# Swapping side chains on a nanobody against a bacterial dehydrogenase

The target is a bacterial short chain dehydrogenase family protein.

Target sequence: MSKVILITGASSGMGLETAKLLAQEGHKVYAGARRIERMESLRSLGIIPVQMDVTNRENNQKIVDQIIADAGRIDVLINNAGFGLYGPVEDVPLDDAQYQFDVNLFGLAHLTQIVLPYMRQQKSGRIINTSSMGGKIYTPLGAWYHATKHALEGWSDCLRIETKPFNIQVVLVEPGGIKTEFGDVVGKQLQKYYDSSAYQKQMDPYLRMMADPKAMDNATEPIVLARVFVEAVNSKNPKRRYVKGSMAKPLMFIRKWLGDGTFEFIINRAFG

Starting nanobody, numbered sequentially along the chain: EVQLVESGGGLVQAGGSLRLSCVASGIDIDDHLLAWYRQPPGNERDWVATILLKLKAYADSVKGRFTVSRDNAKNTLYLQMNSLEPEDTATYYCWDQRFKIWGQGTLVTVSS

Folding the sequences together gives this model.
Amino acid sequence: MSKVILITGASSGMGLETAKLLAQEGHKVYAGARRIERMESLRSLGIIPVQMDVTNRENNQKIVDQIIADAGRIDVLINNAGFGLYGPVEDVPLDDAQYQFDVNLFGLAHLTQIVLPYMRQQKSGRIINTSSMGGKIYTPLGAWYHATKHALEGWSDCLRIETKPFNIQVVLVEPGGIKTEFGDVVGKQLQKYYDSSAYQKQMDPYLRMMADPKAMDNATEPIVLARVFVEAVNSKNPKRRYVKGSMAKPLMFIRKWLGDGTFEFIINRAFG
Amino acid sequence: EVQLVESGGGLVQAGGSLRLSCVASGIDIDDHLLAWYRQPPGNERDWVATILLKLKAYADSVKGRFTVSRDNAKNTLYLQMNSLEPEDTATYYCWDQRFKIWGQGTLVTVSS
Repeated sequence: MSKVILITGASSGMGLETAKLLAQEGHKVYAGARRIERMESLRSLGIIPVQMDVTNRENNQKIVDQIIADAGRIDVLINNAGFGLYGPVEDVPLDDAQYQFDVNLFGLAHLTQIVLPYMRQQKSGRIINTSSMGGKIYTPLGAWYHATKHALEGWSDCLRIETKPFNIQVVLVEPGGIKTEFGDVVGKQLQKYYDSSAYQKQMDPYLRMMADPKAMDNATEPIVLARVFVEAVNSKNPKRRYVKGSMAKPLMFIRKWLGDGTFEFIINRAFG
Repeated sequence: EVQLVESGGGLVQAGGSLRLSCVASGIDIDDHLLAWYRQPPGNERDWVATILLKLKAYADSVKGRFTVSRDNAKNTLYLQMNSLEPEDTATYYCWDQRFKIWGQGTLVTVSS
């Protein structure tokens, strides 16, 4: 059955691939990103690009109003916009940490607040939130990023209970290692602190990991995660959580069932 | 065409020094993650050193003896190898993470 879908963070990676697959299935897809010019070619695939910054409340309202005016409903919201901020807790400026929360949590929360009244009146809706294995595990230098994803896990779980009476499902997608520009982004973030940081030695394992030619060969292609999002959209009774991607299931299993001590032993060996 | 070309290898006595160069063409390398690898005869390639902007990392076996550096004006990556040991005998390769390309390699032979 054709659905009206809004997806954020759709200009690249798994968000882009998800938008393409959903449009190919005949869904009406609004693809949101900050840089709309990179998405104009998607119109030839039947995708409707929208310029969107989830931290801009007026823009969020305007886009939702546009979709309702055009399509009369919103059936699925895919909150995929986000980024990872890496650096020692001591070194990362709080304004940068705040901005990461603004994007990874408060922005999607505001967009969800706008969409929920429509889904509640429809007695039908699905909210799919892009979390991470980093919402269940932790690594050195990733504290601020992991904090936002852990928060999203709890926030989404609470919302799922609240919205169930209105026939609205809330689904978490928890990606693991995906082929992306992650290494370049983390490296450039870390070098901002390198000269003045007390934590220089902890940066070395990240450099070694980024320099491993085979690490990116073993990373999961964005299309694999896109298929998980498509399953989450199309399933009549979706799972609460979908876990996919390199190392996600083994690491999450270890922390959950073998405890923090065992987990940290493994992390210290990998990052030590 | 994007290429990496290593040079500076040769025969050297144990305890000696060599400086390897890796010249990049077709790209500017100034913000690229670059690495040195080495392949001992009959073995797999081993990581030696990595540089990204100011960040540098080294394999334990070369720490304190090898120094990686970069000259952006010459678009060149360097590996300064001091206190060479026969175990350092290998073909040395440079690698660019962004384009996932290797150089052709330069042979270093350390005689006892």

Every structure and binding outcome here is computed rather than measured.

## L53V

The binder's L53, in CDR2, rests against target K188 and Q191. How does shortening it to valine alter recognition of the target?

Result: Predicted recognition worsens. The candidate has no reliable bound position, perhaps because valine cannot reach as far as leucine. The starting sequence remains the working design.

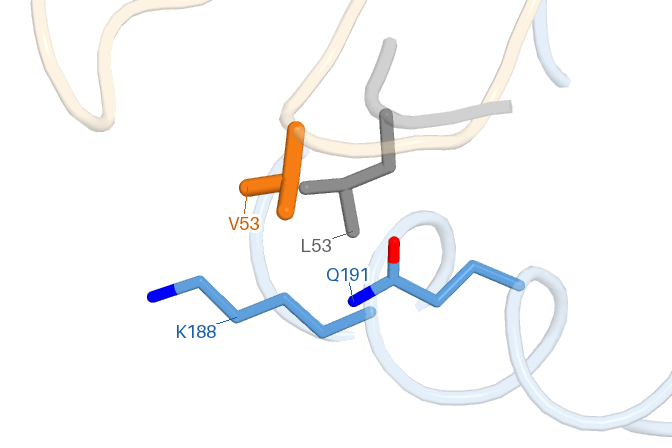
L53V beside target K188 and Q191, with the old side chain gray, the new one orange and target residues blue. Here and below, any dashes link polar atoms that lie close in one sampled model; the description keeps to bonds found in a majority of the models.

## L33F and L55I

In CDR1, L33 touches target M210 and A211; in CDR2, L55 nestles among target L190, Q191, Y194 and L207. If we introduce L33F and L55I, does binding go down?

Result: Yes, predicted binding drops, and the binder's placement becomes uncertain. Either the larger ring or isoleucine's branching near the backbone could spoil the fit. Neither swap is kept.

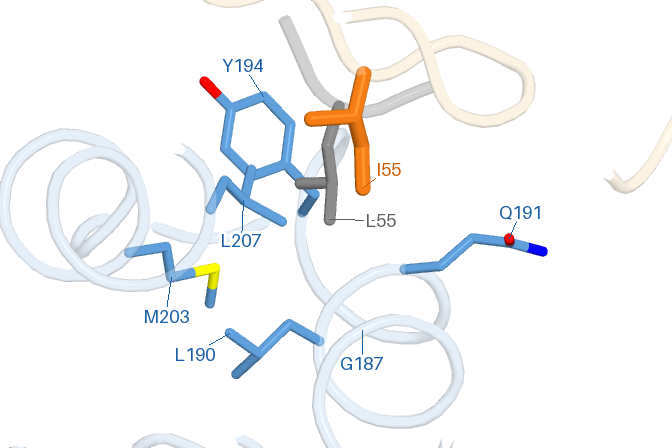
L55I among target L190, Q191, Y194 and L207.

## Q97I

Q97, in CDR3, only grazes target D184 and M210. Is binding gained or reduced with a hydrophobic isoleucine here?

Result: Sharply reduced, in the prediction, with no dependable bound arrangement. Such light contacts do not explain so large a loss, though glutamine may support the loop's shape. Q97 stays.

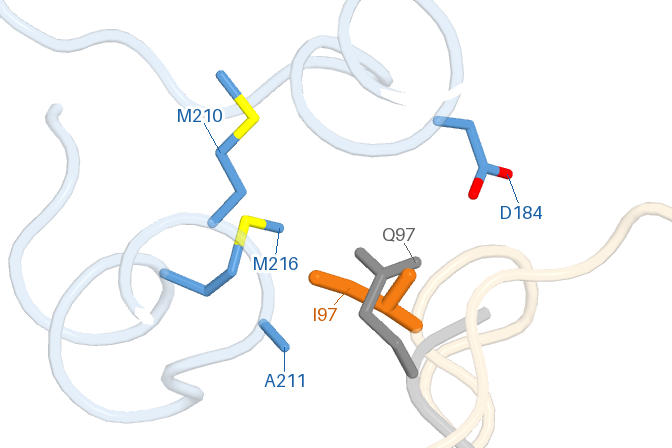
Q97I near target D184 and M210.

## L33I and L55S

This candidate reshapes L33, against target M210 and A211, and puts a small polar serine in place of L55, against target L190, Q191, Y194 and L207. Does the pair weaken or strengthen binding?

Result: It greatly weakens modelled binding, leaving no convincing complex. Serine probably leaves a largely hydrophobic patch uncovered, although L33I may contribute. Both leucines stay.

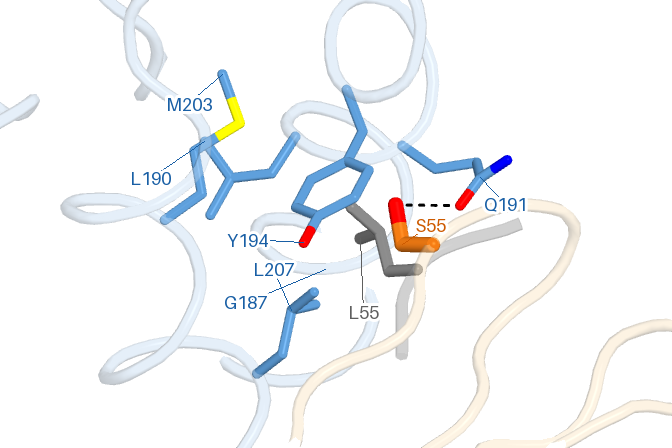
L55S facing target L190, Q191, Y194 and L207.

## L33V and Y58H

Here L33, on target M210 and A211, shrinks to valine, while CDR2's Y58, which has no lasting target contact, becomes histidine. Would this strengthen the binder's grip?

Result: Yes, predicted binding strengthens, and both swaps enter the working design. V33 still meets target M210 and A211, and H58 makes no consistent contact. A smaller side chain may fit position 33 more comfortably, but the gain cannot be assigned to either swap alone.

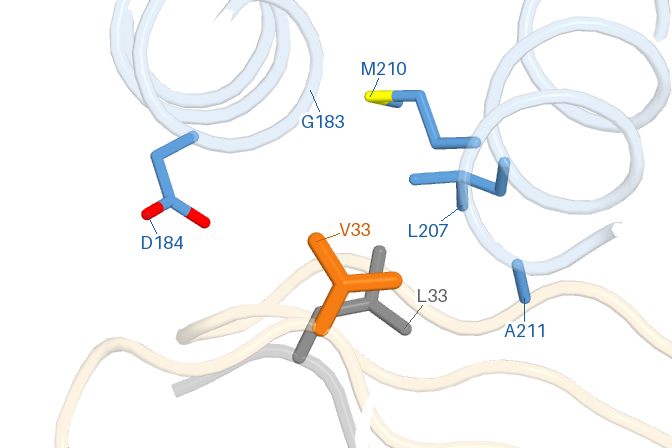
L33V beside target M210 and A211.

## L52D

L52, in CDR2, lies against target G187. How does a negatively charged aspartate here alter recognition?

Result: Predicted recognition becomes much worse, and no clear binding position emerges. Glycine has no side chain to pair with a charge, so covering it with aspartate probably costs hydration for little return. The swap is dropped.

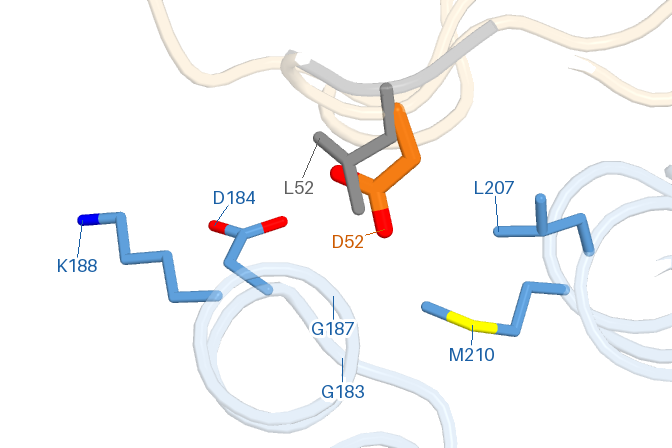
L52D near target D184, G187 and K188.

## V33I

V33 contacts target M210 and A211. If we lengthen it by one carbon to isoleucine, does binding go down?

Result: Yes, it drops in the model. I33 keeps the same partners, and binder D31 picks up contact with target K188. The contacts do not explain the loss, but space here may be tight. V33 stays.

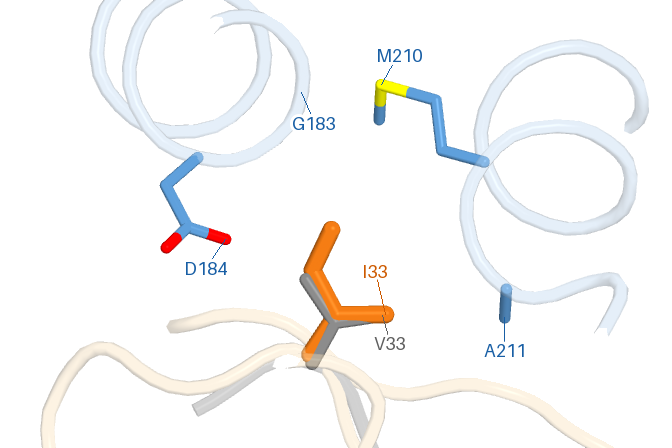
V33I against target M210 and A211.

## L55Y

L55 sits among target L190, Q191, Y194 and L207. Is binding gained or reduced with an aromatic tyrosine?

Result: Predicted binding is greatly reduced, and the candidate cannot be placed with confidence. A broad, rigid ring may be too much for this patch. The working design keeps leucine.

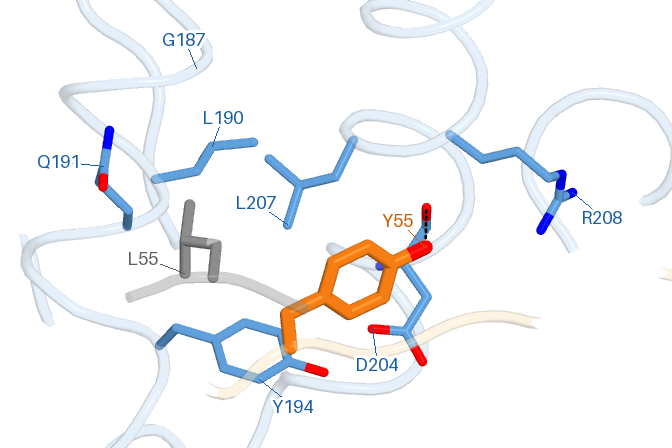
L55Y among target L190, Q191, Y194 and L207.

## T50N and L53I

Both swaps are in CDR2, where T50 touches target L207 and A211, and L53 touches target K188 and Q191. Do they weaken or strengthen binding?

Result: They severely weaken computed binding, with no trustworthy bound arrangement. Asparagine may be too polar for its neighbours, and isoleucine branches near the backbone like the valine tried at 53. Either could be responsible, and neither is kept.

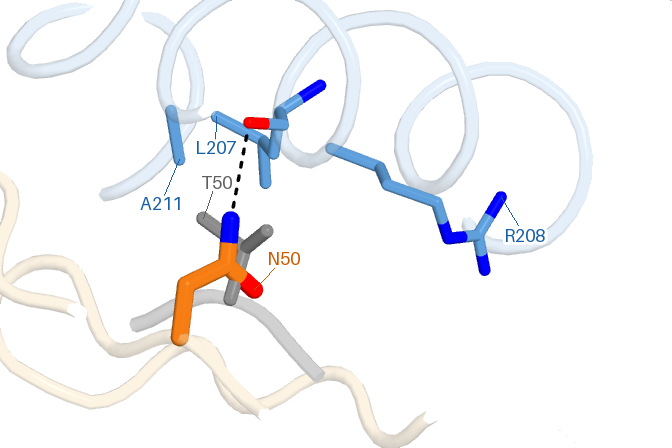
T50N beside target L207 and A211.

## L55M and F99H

L55, against target L190, Q191, Y194 and L207, becomes methionine. CDR3's F99, without a persistent target contact, becomes histidine. Would the pair strengthen the grip?

Result: Yes, binding is predicted to strengthen, and both swaps are carried forward. M55 retains leucine's partners, while H99 still makes no regular contact. Methionine's flexible, unbranched chain may follow this surface better than the other residues tried, though F99H could help indirectly.

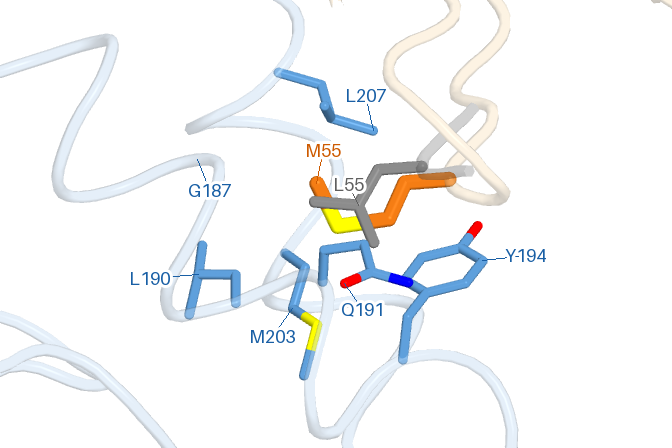
L55M among target L190, Q191, Y194, M203 and L207.

## V33Y and A57Y

V33 meets target M210 and A211, and CDR2's A57 meets target D204 and L207. How does turning both into tyrosine alter recognition?

Result: Modelled recognition worsens markedly, and the binder finds no settled position. Large rings replacing small, closely packed side chains probably crowd the interface at one or both sites. The working design is unchanged.

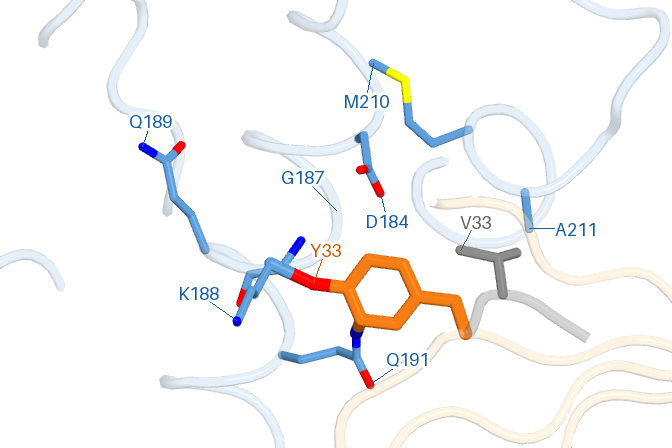
V33Y near target D184, M210 and A211.

## T50R and L53F

T50 rests on target L207 and A211, and L53 now touches target Q191. If we introduce arginine at 50 and phenylalanine at 53, does binding go down?

Result: Yes, predicted binding drops steeply, leaving the complex ill defined. Arginine brings bulk and charge to a nonpolar contact near target R208, and phenylalanine may also fit poorly. Both swaps are discarded.

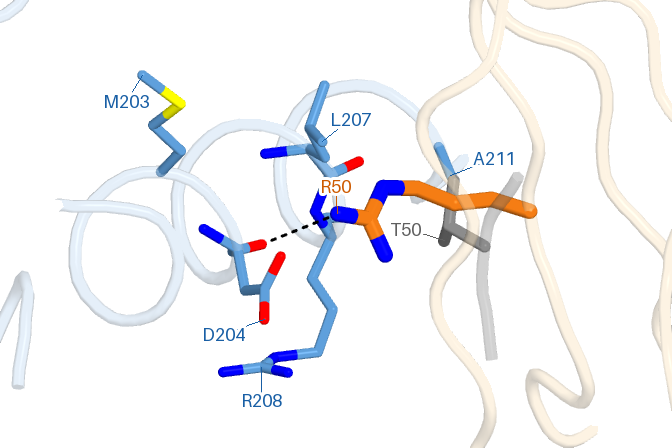
T50R near target L207, R208 and A211.

## T50S

Serine keeps the hydroxyl of T50, which contacts target L207 and A211, but lacks its methyl group. Is binding gained or reduced?

Result: Reduced, according to the prediction. S50 still touches target L207 but loses A211, suggesting that the methyl fills useful space. T50 stays.

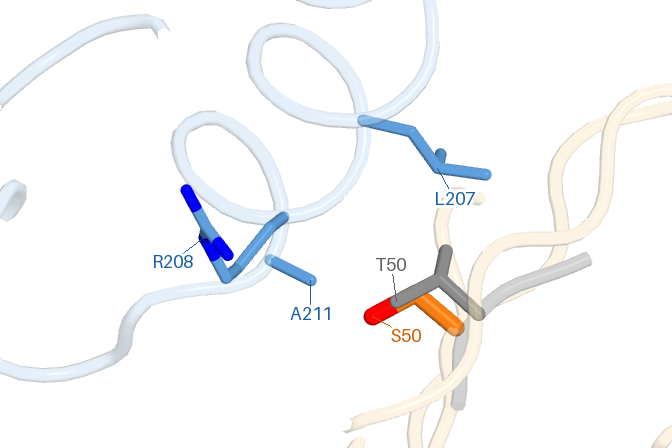
T50S beside target L207 and A211.

## L52F

In the working design, L52 touches target G187, L207 and M210. Does phenylalanine weaken or strengthen binding?

Result: It strengthens predicted binding and joins the working design. F52 keeps target G187 and M210, giving up L207 and reaching K188. A flat, nonpolar ring plausibly lies well over the helix where glycine leaves room, a surface that aspartate suited poorly.

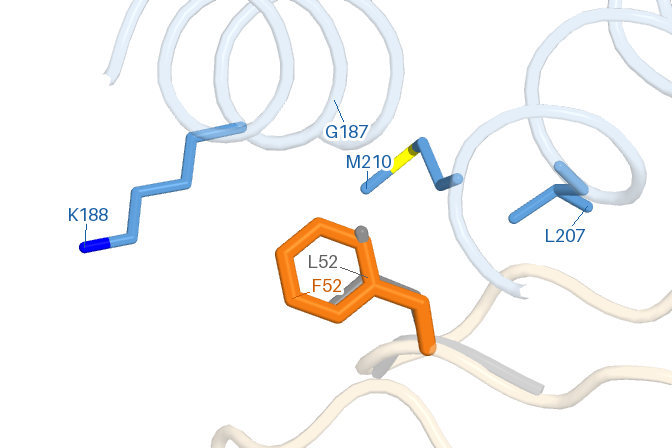
L52F among target G187, K188, L207 and M210.

## K54Y and K56F

In CDR2, K54 touches target Q191 and forms a salt bridge with target D195, while K56's backbone hydrogen-bonds to target Y194. Would tyrosine at 54 and phenylalanine at 56 strengthen the grip?

Result: No, the modelled grip weakens. Y54 contacts target Q191 and Y194 and hydrogen-bonds to the Q191 backbone, but the salt bridge is gone. F56 preserves its backbone bond. The lost charge pair is a likely cause, although the swaps are not separated. Both lysines stay.

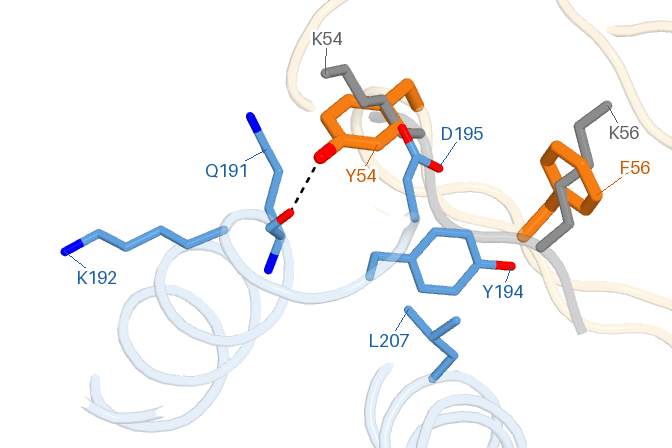
K54Y and K56F near target Q191, Y194 and D195.

## K100D

K100, in CDR3, lies against target M216. How does reversing its charge alter recognition?

Result: Predicted recognition is far worse, so K100 stays. D100 sits near target D217, where the negative charges probably repel. Elsewhere, binder W95 trades its hydrogen bond to the target A211 backbone for simple packing, and binder K54 loses target Q191. New contacts from binder F52 to target L207 and binder L53 to target K188 evidently do not compensate.

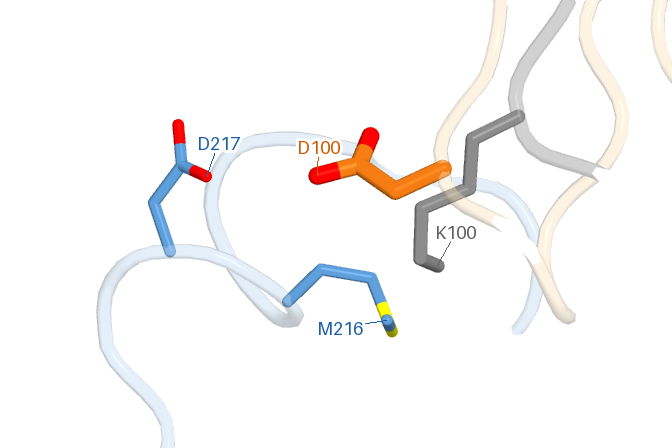
K100D near target M216 and D217.

## H32D and K56T

CDR1's H32 has no stable target contact, and K56 bonds through its backbone to target Y194. If we introduce H32D and K56T, does binding go down?

Result: No, predicted binding holds about steady. D32 makes no lasting contact, T56 keeps the backbone bond, and binder Q97 gains a touch on target A211. A backbone bond needs no particular side chain, which may explain the tolerance. With no clear gain, neither swap is kept.

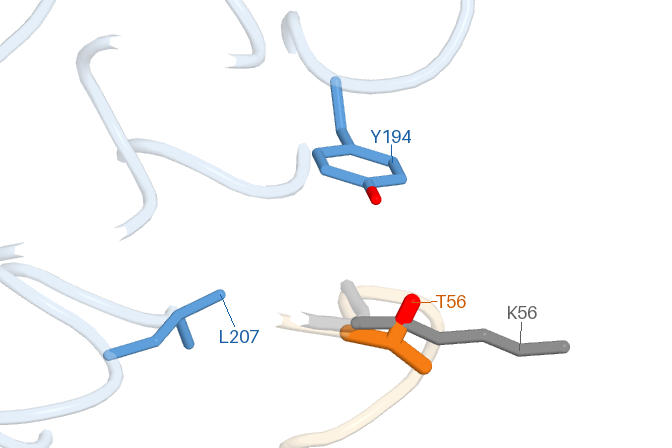
K56T near target Y194 and L207.

## The final design

The best design overall carries L33V, L52F, L55M, Y58H and F99H. It is predicted to bind far better than the start, with moderate confidence in the modelled interface.

Final sequence: EVQLVESGGGLVQAGGSLRLSCVASGIDIDDHVLAWYRQPPGNERDWVATIFLKMKAHADSVKGRFTVSRDNAKNTLYLQMNSLEPEDTATYYCWDQRHKIWGQGTLVTVSS

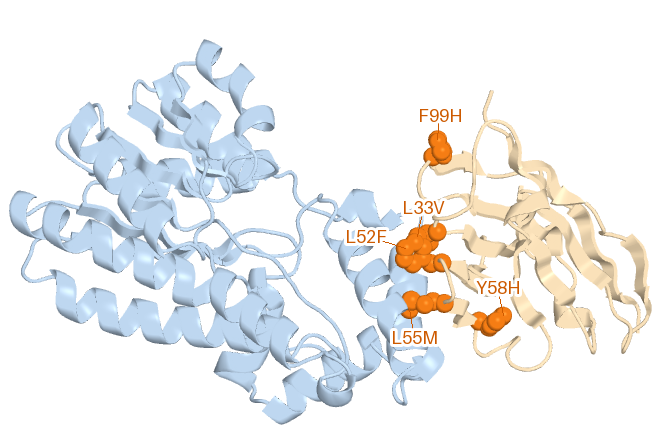
The final complex, with the target pale blue, the binder pale orange and side chains that differ from the start as orange spheres.

## What this target wants

The predictions favor well-fitted nonpolar side chains against a mostly helical surface, with CDR2 supplying much of the contact. That means phenylalanine at binder position 52 over target G187, leucine at 53 against target Q191, and methionine at 55 among target L190, Q191, Y194, M203 and L207. They favor compact residues nearby: V33 and T50 against target A211, and A57 against target D204 and L207.

Charge belongs where it has a suitable neighbour. Binder K54 pairs with target D195, binder K63 pairs with target D204, and lysine suits position 100 beside target M216 and D217. Binder Y37 and W95 hydrogen-bond to the target A211 backbone and, with binder W102, rest on target P213, while binder W47 covers target R208. These aromatic residues and K63 are never varied, so their importance is inferred from contacts alone.

The predictions argue against aspartate at binder positions 52 or 100, tyrosine at 55, isoleucine at 33 or 97, and trimming T50 or L53. Rings at 33 or 57, serine at 55 and losing K54 also look unfavorable, though that evidence comes only from paired swaps.